The surface our binder covers lies on an anti-sigma factor antagonist from Actinoplanes aureus, and it has two parts: a largely hydrophobic stretch of helix and, beside it, loops that mix charged and aromatic side chains. The binder is a nanobody, numbered here sequentially along its chain. Every structure and binding effect we discuss is a computed prediction, with no laboratory measurement behind it.

Here is the target: MPAGIGATAIATVTEDRSDVAVLHLRGELDADTAPQLQATLSQLLERPVPRIVVDLTALKFCDSVGLSALITSRQVILARGGWLRLAGANPFLAALLDTVGLSTYFPTFPSVAAALDA

And here is the starting nanobody: QVQLQESGGGLVQPGGSLRLSCAASGTISKIYVMGWYRQAPGKERELVASILRSGVTMYAESVEGRFTISRDNVKNTLYLQMNSLKPEDTAMYYCRDKDSRSWGQGTQVTVSS

Predicted complex (target, then binder):
């Protein structure tokens, strides 16, 4: 168990119209929290054609180690005809995504509503 | 291994100000992400503010508008300017080099009568 140091990302899922999952991230996404995200994504990937909006509104930090679960999942999702979209990244997170070379890899949107309507 | 040493904590009245400093053993201009965290008794450590090498900052909602994170590459020091302090800000404050995930030892801030 961690000794209570740092924030832990809490990934929660809500449904939109029963065919899109909104994956809400919060806290920090890094090597310490990526397994929790991977477990949540594995459950979502049980769907035949996953459609996921990743809500970044409450996420405070991410690095490439923490983002690897999203990258791997997106490859599977696309192969099944689904999609994975990012929503709500602030300028700080946008700068982090650029730094890790992922600024154009994910379709990104200014809000969850925009990502759902795309 | 980066060594970090916080200072500047103390006892302050509500509405007061403090400036925390974090001296690093390595050159901080090469550290991409640094941050301040705090831990109140009985609570988990939480992120207070982060700063990128470029100067882009982020703050926890509870401190936005009152706290300012900055870095001084000449003095090799990370700062947290804390204004309009509230009793809820009472905590042990830690700096962190997020690249290496190193922590400092902490400095106590107490906002009370």
């Amino acid at each position: 168990m961690p000794a209570g140091i740092g924030a832990t990302a809490i990934a929660t899922v809500t449904e939109d119209r029963s065919d899109v999952a909104v994956l809400h991230l919060r806290g920090e996404l890094d090597a310490d929290t990526a397994p929790q995200l991977q477990a949540t994504l594995s459950q979502l990937l049980e769907r035949p054609v996953p459609r996921i909006v990743v809500d970044l509104t409450a996420l405070k930090f991410c690095d490439s180690v923490g983002l690897s679960a999203l990258i791997t999942s997106r490859q599977v999702i696309l192969a099944r005809g689904g999609w994975l979209r990012l929503a709500g990244a602030n300028p700080f997170l946008a700068a982090l995504l650029d730094t890790v070379g992922l600024s154009t890899y994910f379709p990104t949107f200014p809000s969850v509503a925009a990502a759902l309507d795309a | 291994q980066v060594q970090l040493q916080e200072s500047g904590g103390g006892l302050v009245q509500p509405g007061g100000s403090l400036r925390l400093s974090c001296a690093a053993s390595g050159t901080i201009s090469k550290i991409y992400v640094m941050g301040w965290y705090r831990q109140a008794p009985g609570k988990e450590r939480e992120l207070v503010a982060s700063i990128l090498r470029s100067g882009v900052t982020m703050y926890a909602e509870s401190v936005e508008g009152r706290f300012t994170i900055s870095r001084d590459n000449v003095k090799n020091t990370l700062y947290l300017q804390m204004n309009s302090l509230k009793p809820e800000d009472t905590a042990m404050y830690y700096c962190r080099d997020k690249d290496s995930r190193s922590w400092g030892q902490g400095t106590q801030v107490t906002v009370s009568s």

On the target, the helical part presents F92, A95, L96 and T99, while the loops present K60, F61 and the acidic E28, D30 and D32. The nanobody's CDR2 lies over F92, its CDR1 reaches the helix and F61, and its CDR3 faces the acids. Mutations always refer to the nanobody, and each trial is compared with the current lead, initially the starting design.

We begin in CDR2 with S50R+L52M. S50 rests against the target's F92, and L52 against its F92 and L96. The pair is predicted to be harmful. The variant has no reliable placement on the target, so we cannot read new contacts. A long, charged arginine may suit this hydrophobic spot poorly, but two things have changed at once.

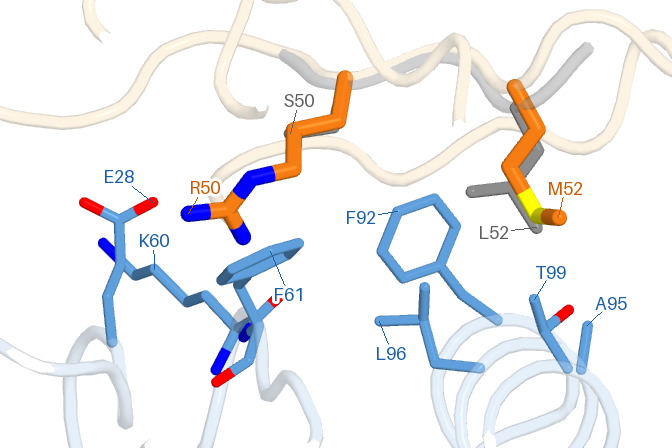
S50R+L52M, laid onto the earlier pose near target F61, F92 and L96, with old side chains gray, new ones orange and target residues blue. In every panel, a dashed line is a polar contact in that particular model; the description keeps to bonds found in a majority of the models.

Next comes T57I+M58N, also in CDR2. T57 only grazes the target's F92, while M58 lies against its K60 and F92. This variant ranks lower, and its position on the target is uncertain. Either mutation could be responsible.

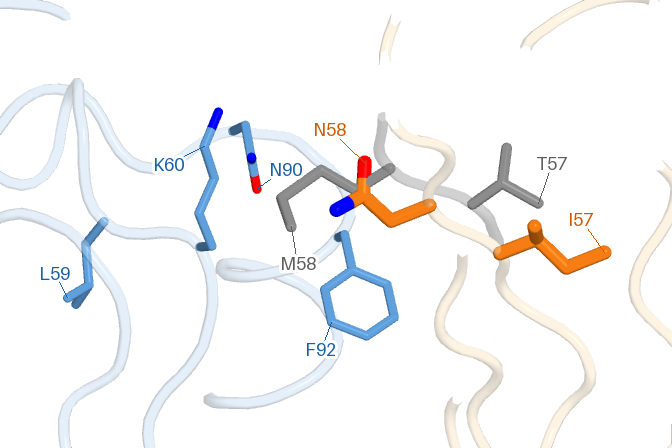
T57I+M58N near target K60, N90 and F92.

I51L+M58D replaces that same methionine, along with a CDR2 isoleucine that hardly reaches the target's F92. The prediction is that the pair is harmful. No dependable pose emerges; a charge beside an aromatic ring could be costly, as could reshaping position 51.

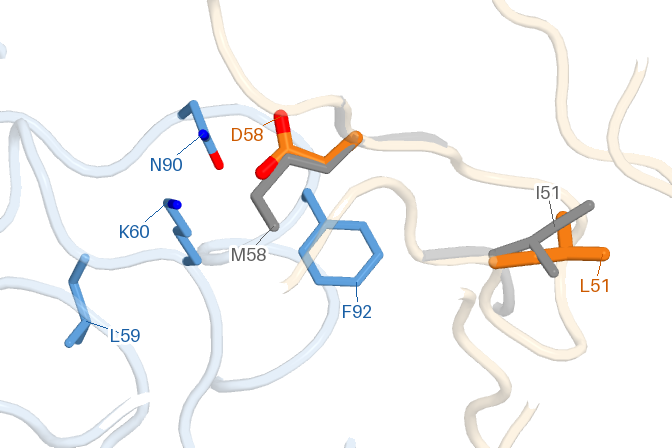
I51L+M58D, laid onto the earlier pose near target K60, N90 and F92.

Now take L52M+Y59F. L52 sits on the target's F92 and L96, and its CDR2 neighbor Y59 has no lasting contact. The design ranks higher and becomes the current lead. M52 keeps both partners and adds the target's A95, while F59 still makes no consistent contact. A longer, flexible side chain may follow the helix more closely, though this trial cannot separate the two mutations.

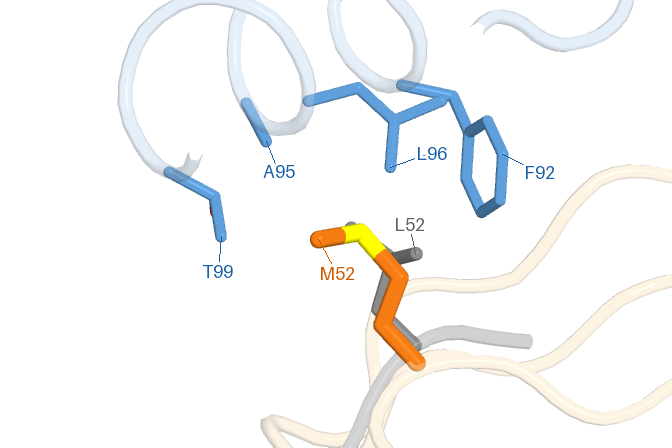
L52M beside target F92, A95, L96 and T99.

In CDR3, R101L removes an arginine that forms a salt bridge with the target's D32. It is predicted to be very harmful, and the complex no longer has a convincing pose. Leucine cannot pair with a carboxylate, so the lost charge interaction is the likely cause.

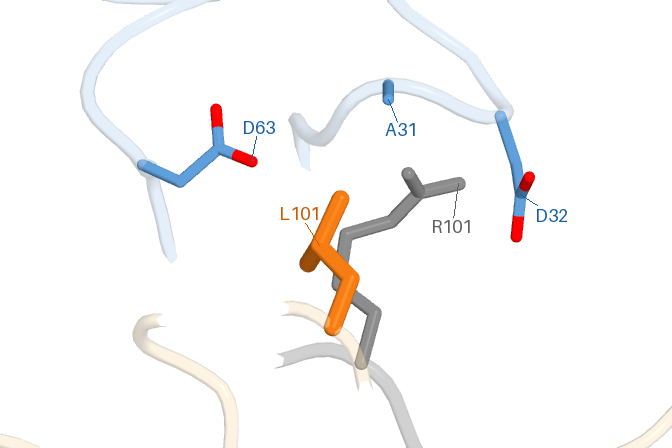
R101L near target A31, D32 and D63.

Y32M+R96Y spans two loops. In CDR1, Y32 contacts the target's L96 and T99 and hydrogen-bonds to the latter; in CDR3, R96 has a salt bridge to the target's D32. The variant ranks far lower. Without a trustworthy pose, we can only suspect the lost polar interactions or the bulky ring introduced at 96.

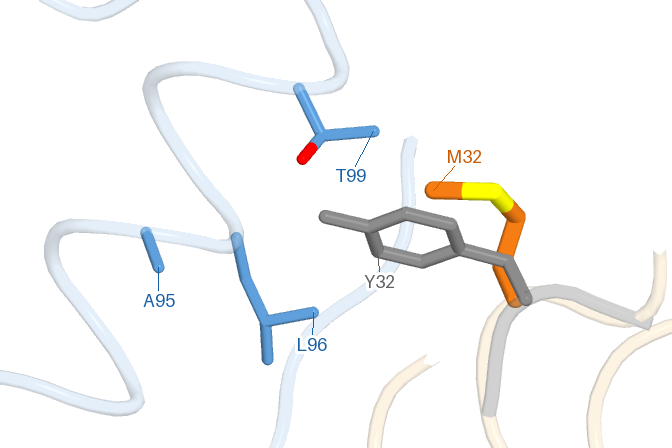
Y32M, laid onto the earlier pose near target A95, L96 and T99.

Back in CDR2, V56P changes a valine that leans on the target's F92. The mutation is predicted to be helpful, and we carry it forward. P56 now meets the target's A95, and the nanobody's R101 picks up the target's A31. Proline restricts the backbone, so it may steady the loop while still offering a nonpolar face.

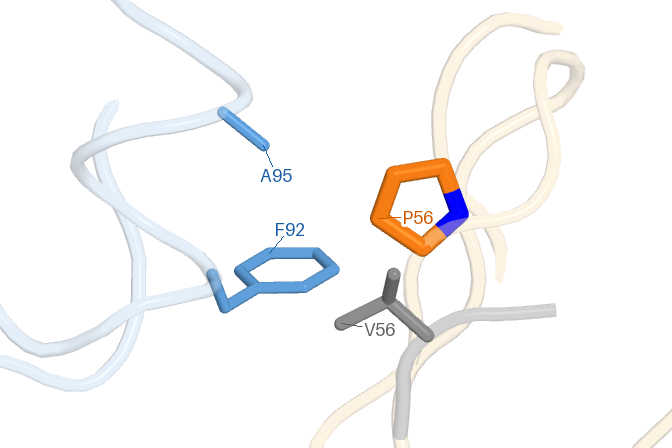
V56P beside target F92 and A95.

With V33F+R101F, we replace a CDR1 valine touching the target's F61 and the arginine that engages its A31 and D32. This ranks much lower, with no credible docking. Losing the arginine's charge could be enough, so we learn little about whether a ring fits at 33.

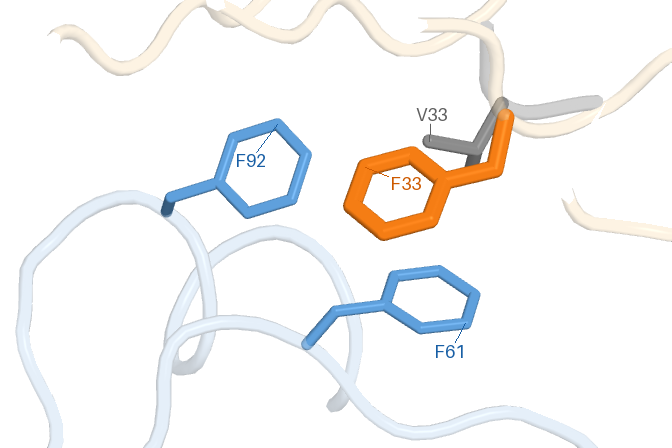
V33F, laid onto the earlier pose near target F61 and F92.

S54P+T57V alters two CDR2 residues on the margins: S54 has no persistent target contact, and T57 just brushes the target's F92. The pair is predicted to be strongly harmful. The pose becomes unreliable, and the old contacts do not explain why; a change in loop shape is one possibility.

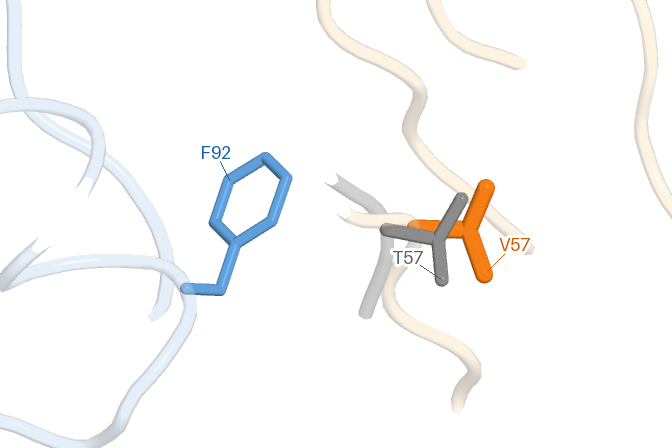
T57V near target F92.

Consider S50L, at the small polar residue lying against the target's F92. It ranks higher, giving us a new current lead. L50 touches both F61 and F92 of the target, and the nanobody's K98 gains a salt bridge to the target's D30. Leucine probably fills space between the two rings that serine leaves open.

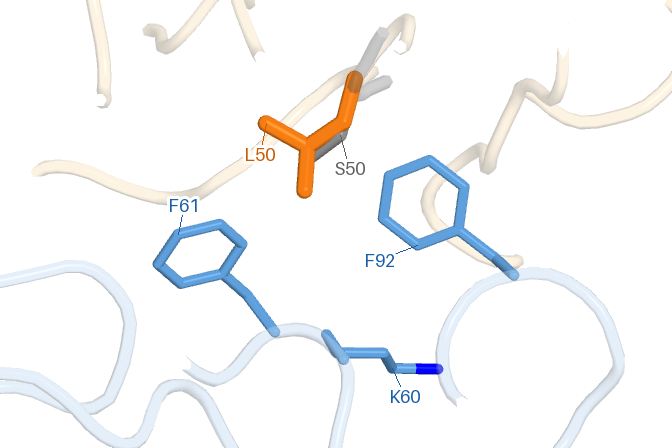
S50L among target K60, F61 and F92.

M58D+K98F removes the methionine on the target's K60 and F92, together with the CDR3 lysine that pairs with its E28 and D30 and rests on its F61. A large drop in rank follows, and the variant cannot be placed with confidence. Phenylalanine cannot replace those salt bridges, but aspartate at 58 has appeared in a lower-ranked pair before and may share the blame.

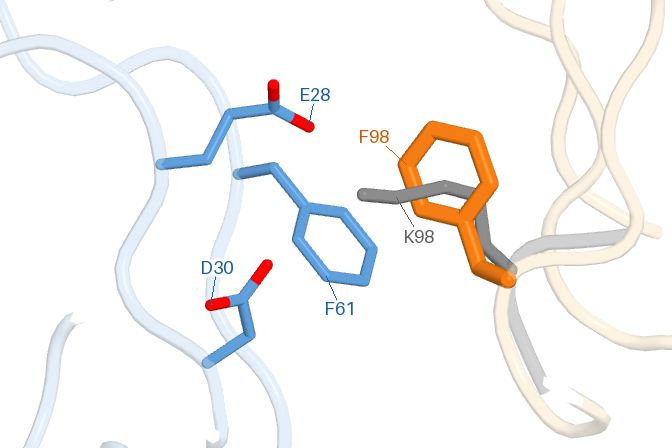
K98F, laid onto the earlier pose near target E28, D30 and F61.

In L50A+R101N, the residues replaced are the leucine between the target's F61 and F92 and the arginine paired with its D32. Together the mutations are predicted to be very harmful. A50 reaches only F92, and N101 scarcely meets the target's A31. The nanobody's M58 loses the target's K60, and its K98 loses D30. The nanobody's R96 forms salt bridges to E28 and D30, apparently without making up for the lost packing and charge pairs.

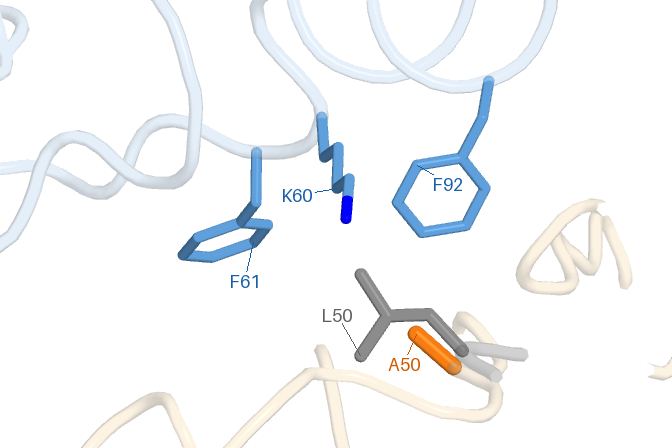
L50A among target K60, F61 and F92.

T57N is a single change at the threonine that skims the target's F92. It ranks far lower. N57 still only skims that ring, but the whole nanobody shifts: L47, L50 and M52 lose the target's K60, F92 and A95 respectively, while P56 and K98 gain packing against its L96 and D30. Threonine may therefore help position CDR2, despite contributing little contact itself.

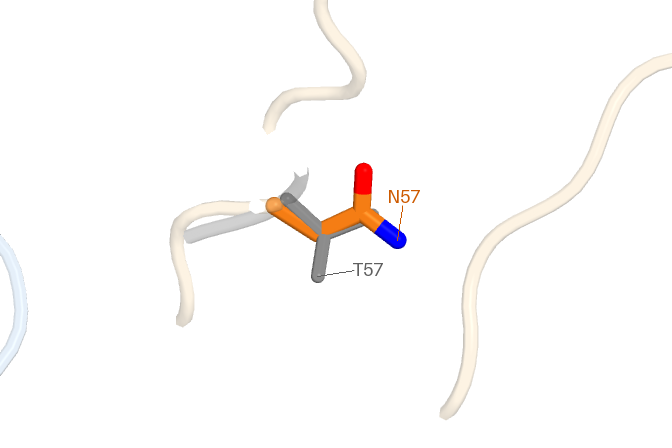
T57N, with the old binder laid onto the new pose and no target residue close enough to be drawn.

We turn to M52S+R101Q. M52 spans the target's F92, A95 and L96, and R101 pairs with its D32. The predicted effect is severely harmful. S52 retains just a glancing contact with F92, while Q101 lies on the target's A31 without a salt bridge, and the nanobody's R96 pairs with the target's D30. Both the lost helix coverage and the lost charge plausibly contribute.

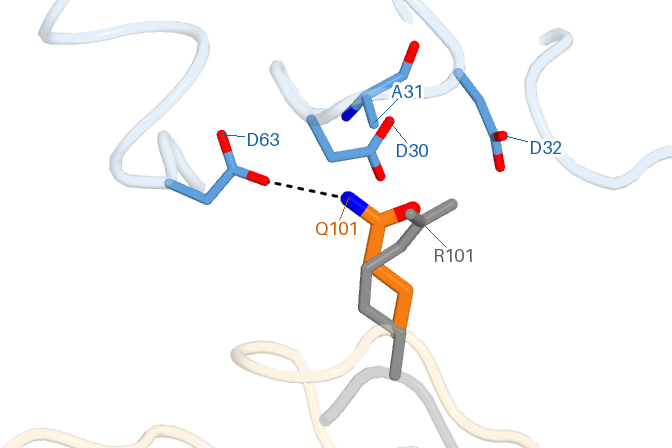
R101Q near target D30, A31 and D32.

L50I+R101L again changes the leucine on the target's F61 and F92 and the arginine on its D32. This design falls far lower in rank. I50 keeps both rings, L101 rests on the target's A31, and the nanobody's R96 pairs with the target's D30. Since R101L was very harmful alone, the missing arginine is the simplest explanation.

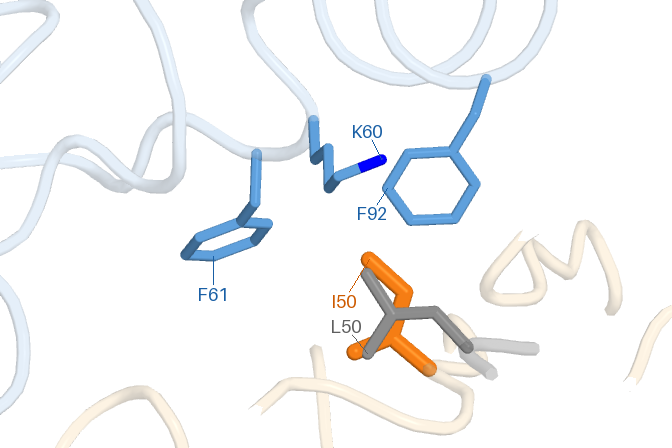
L50I among target K60, F61 and F92.

For Y32R+R96N, notice that in the current lead Y32 simply rests on the target's T99, and R96 is only marginally in touch with its D32. The pair is predicted to be harmless, ranking about level, and we keep the current lead. R32 makes slight contact with T99, and N96 has no regular partner. The target's D30 trades its salt bridge from the nanobody's K98 to R101. Neither the tyrosine nor the arginine at 96 seems essential in this setting.

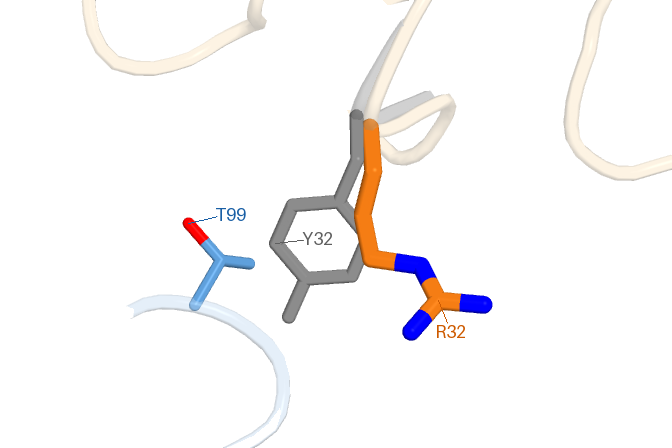
Y32R beside target T99.

L50I+P56I changes the leucine on the target's F61 and F92, plus the proline, which by now also lies on F92. It ranks much lower. I56 holds on to F92, but I50 keeps only F61, and the nanobody's M52 loses the target's A95. Isoleucine's branching at 50 or the loss of proline's rigidity could be disturbing the fit.

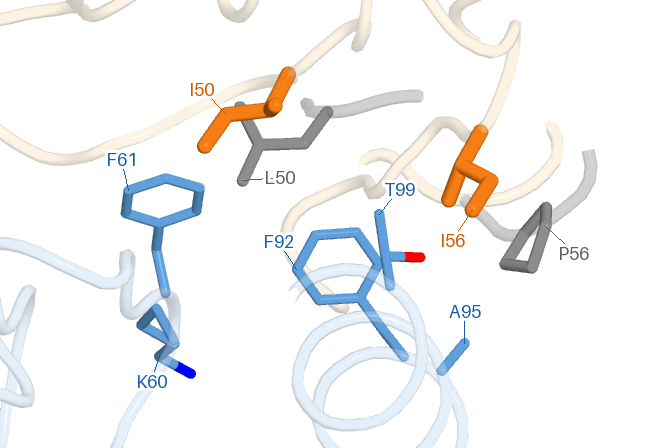
L50I+P56I near target F61, F92 and A95.

M52L restores the original leucine where methionine covers the target's F92, A95 and L96. The reversion is predicted to be harmful. Leucine touches the same residues, so contacts alone do not explain the difference. Still, this isolates a preference for methionine, perhaps because its unbranched chain fits more snugly.

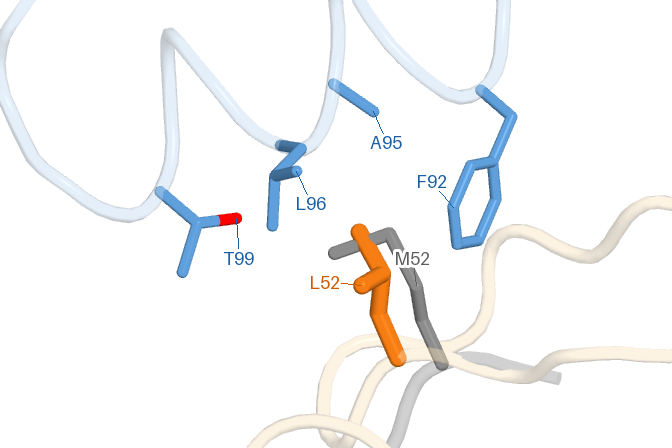
M52L beside target F92, A95 and L96.

Now Y32M+M58N changes the tyrosine on the target's T99 and the methionine on its K60 and F92. The variant ranks higher and becomes the current lead. M32 stays on T99. N58 keeps F92 and hydrogen-bonds to the target's N90 and to the backbone of its K60. The nanobody's F59 also gains a backbone hydrogen bond to K60, and its R101 adds a salt bridge to the target's D30. The new hydrogen bonds are an attractive explanation, although neither mutation is tested alone. Both appeared earlier in lower-ranked pairs, so their partners or the surrounding sequence evidently matter.

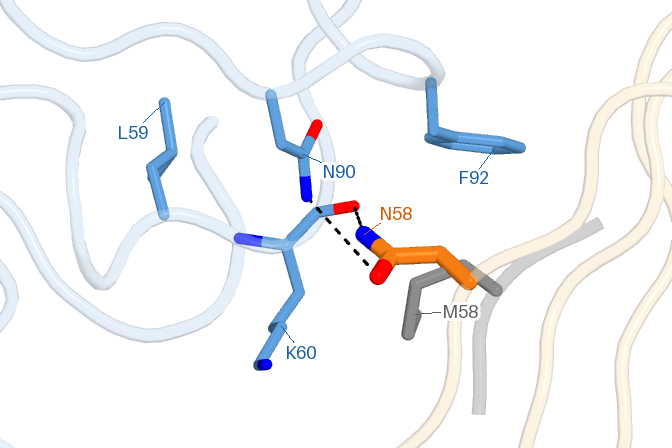
M58N among target L59, K60, N90 and F92.

That design is the best overall. It carries Y32M+S50L+L52M+V56P+M58N+Y59F, ranks far higher than the start, and has a confidently predicted interface.

Its sequence is: QVQLQESGGGLVQPGGSLRLSCAASGTISKIMVMGWYRQAPGKERELVALIMRSGPTNFAESVEGRFTISRDNVKNTLYLQMNSLKPEDTAMYYCRDKDSRSWGQGTQVTVSS

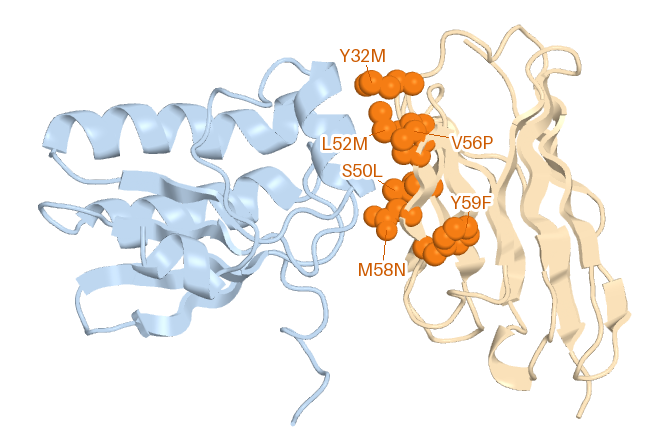
The whole final complex, with the target pale blue, the binder pale orange and side chains that differ from the start as orange spheres.

So what does this target want from a binder? The predictions favor well-fitted hydrophobic side chains in CDR2: leucine at 50 between the target's F61 and F92, methionine at 52 across its F92, A95 and L96, and proline at 56. At the edge of that patch, they appear to favor an asparagine at 58 that can hydrogen-bond to the target's N90 and K60 backbone. Facing the target's E28, D30 and D32, they favor positive charge, most clearly arginine at 101 and probably lysine at 98. The nanobody's V33, Y37 and L47 complete the interface with the target's F61, E28 and K60, while binder position 32 seems fairly tolerant.

The predictions argue against neutral residues at 101 and against replacing T57, however little it touches. Aspartate at 58, small residues at 50 or 52, and arginine or isoleucine at 50 also look unpromising, though those mutations appear only in pairs.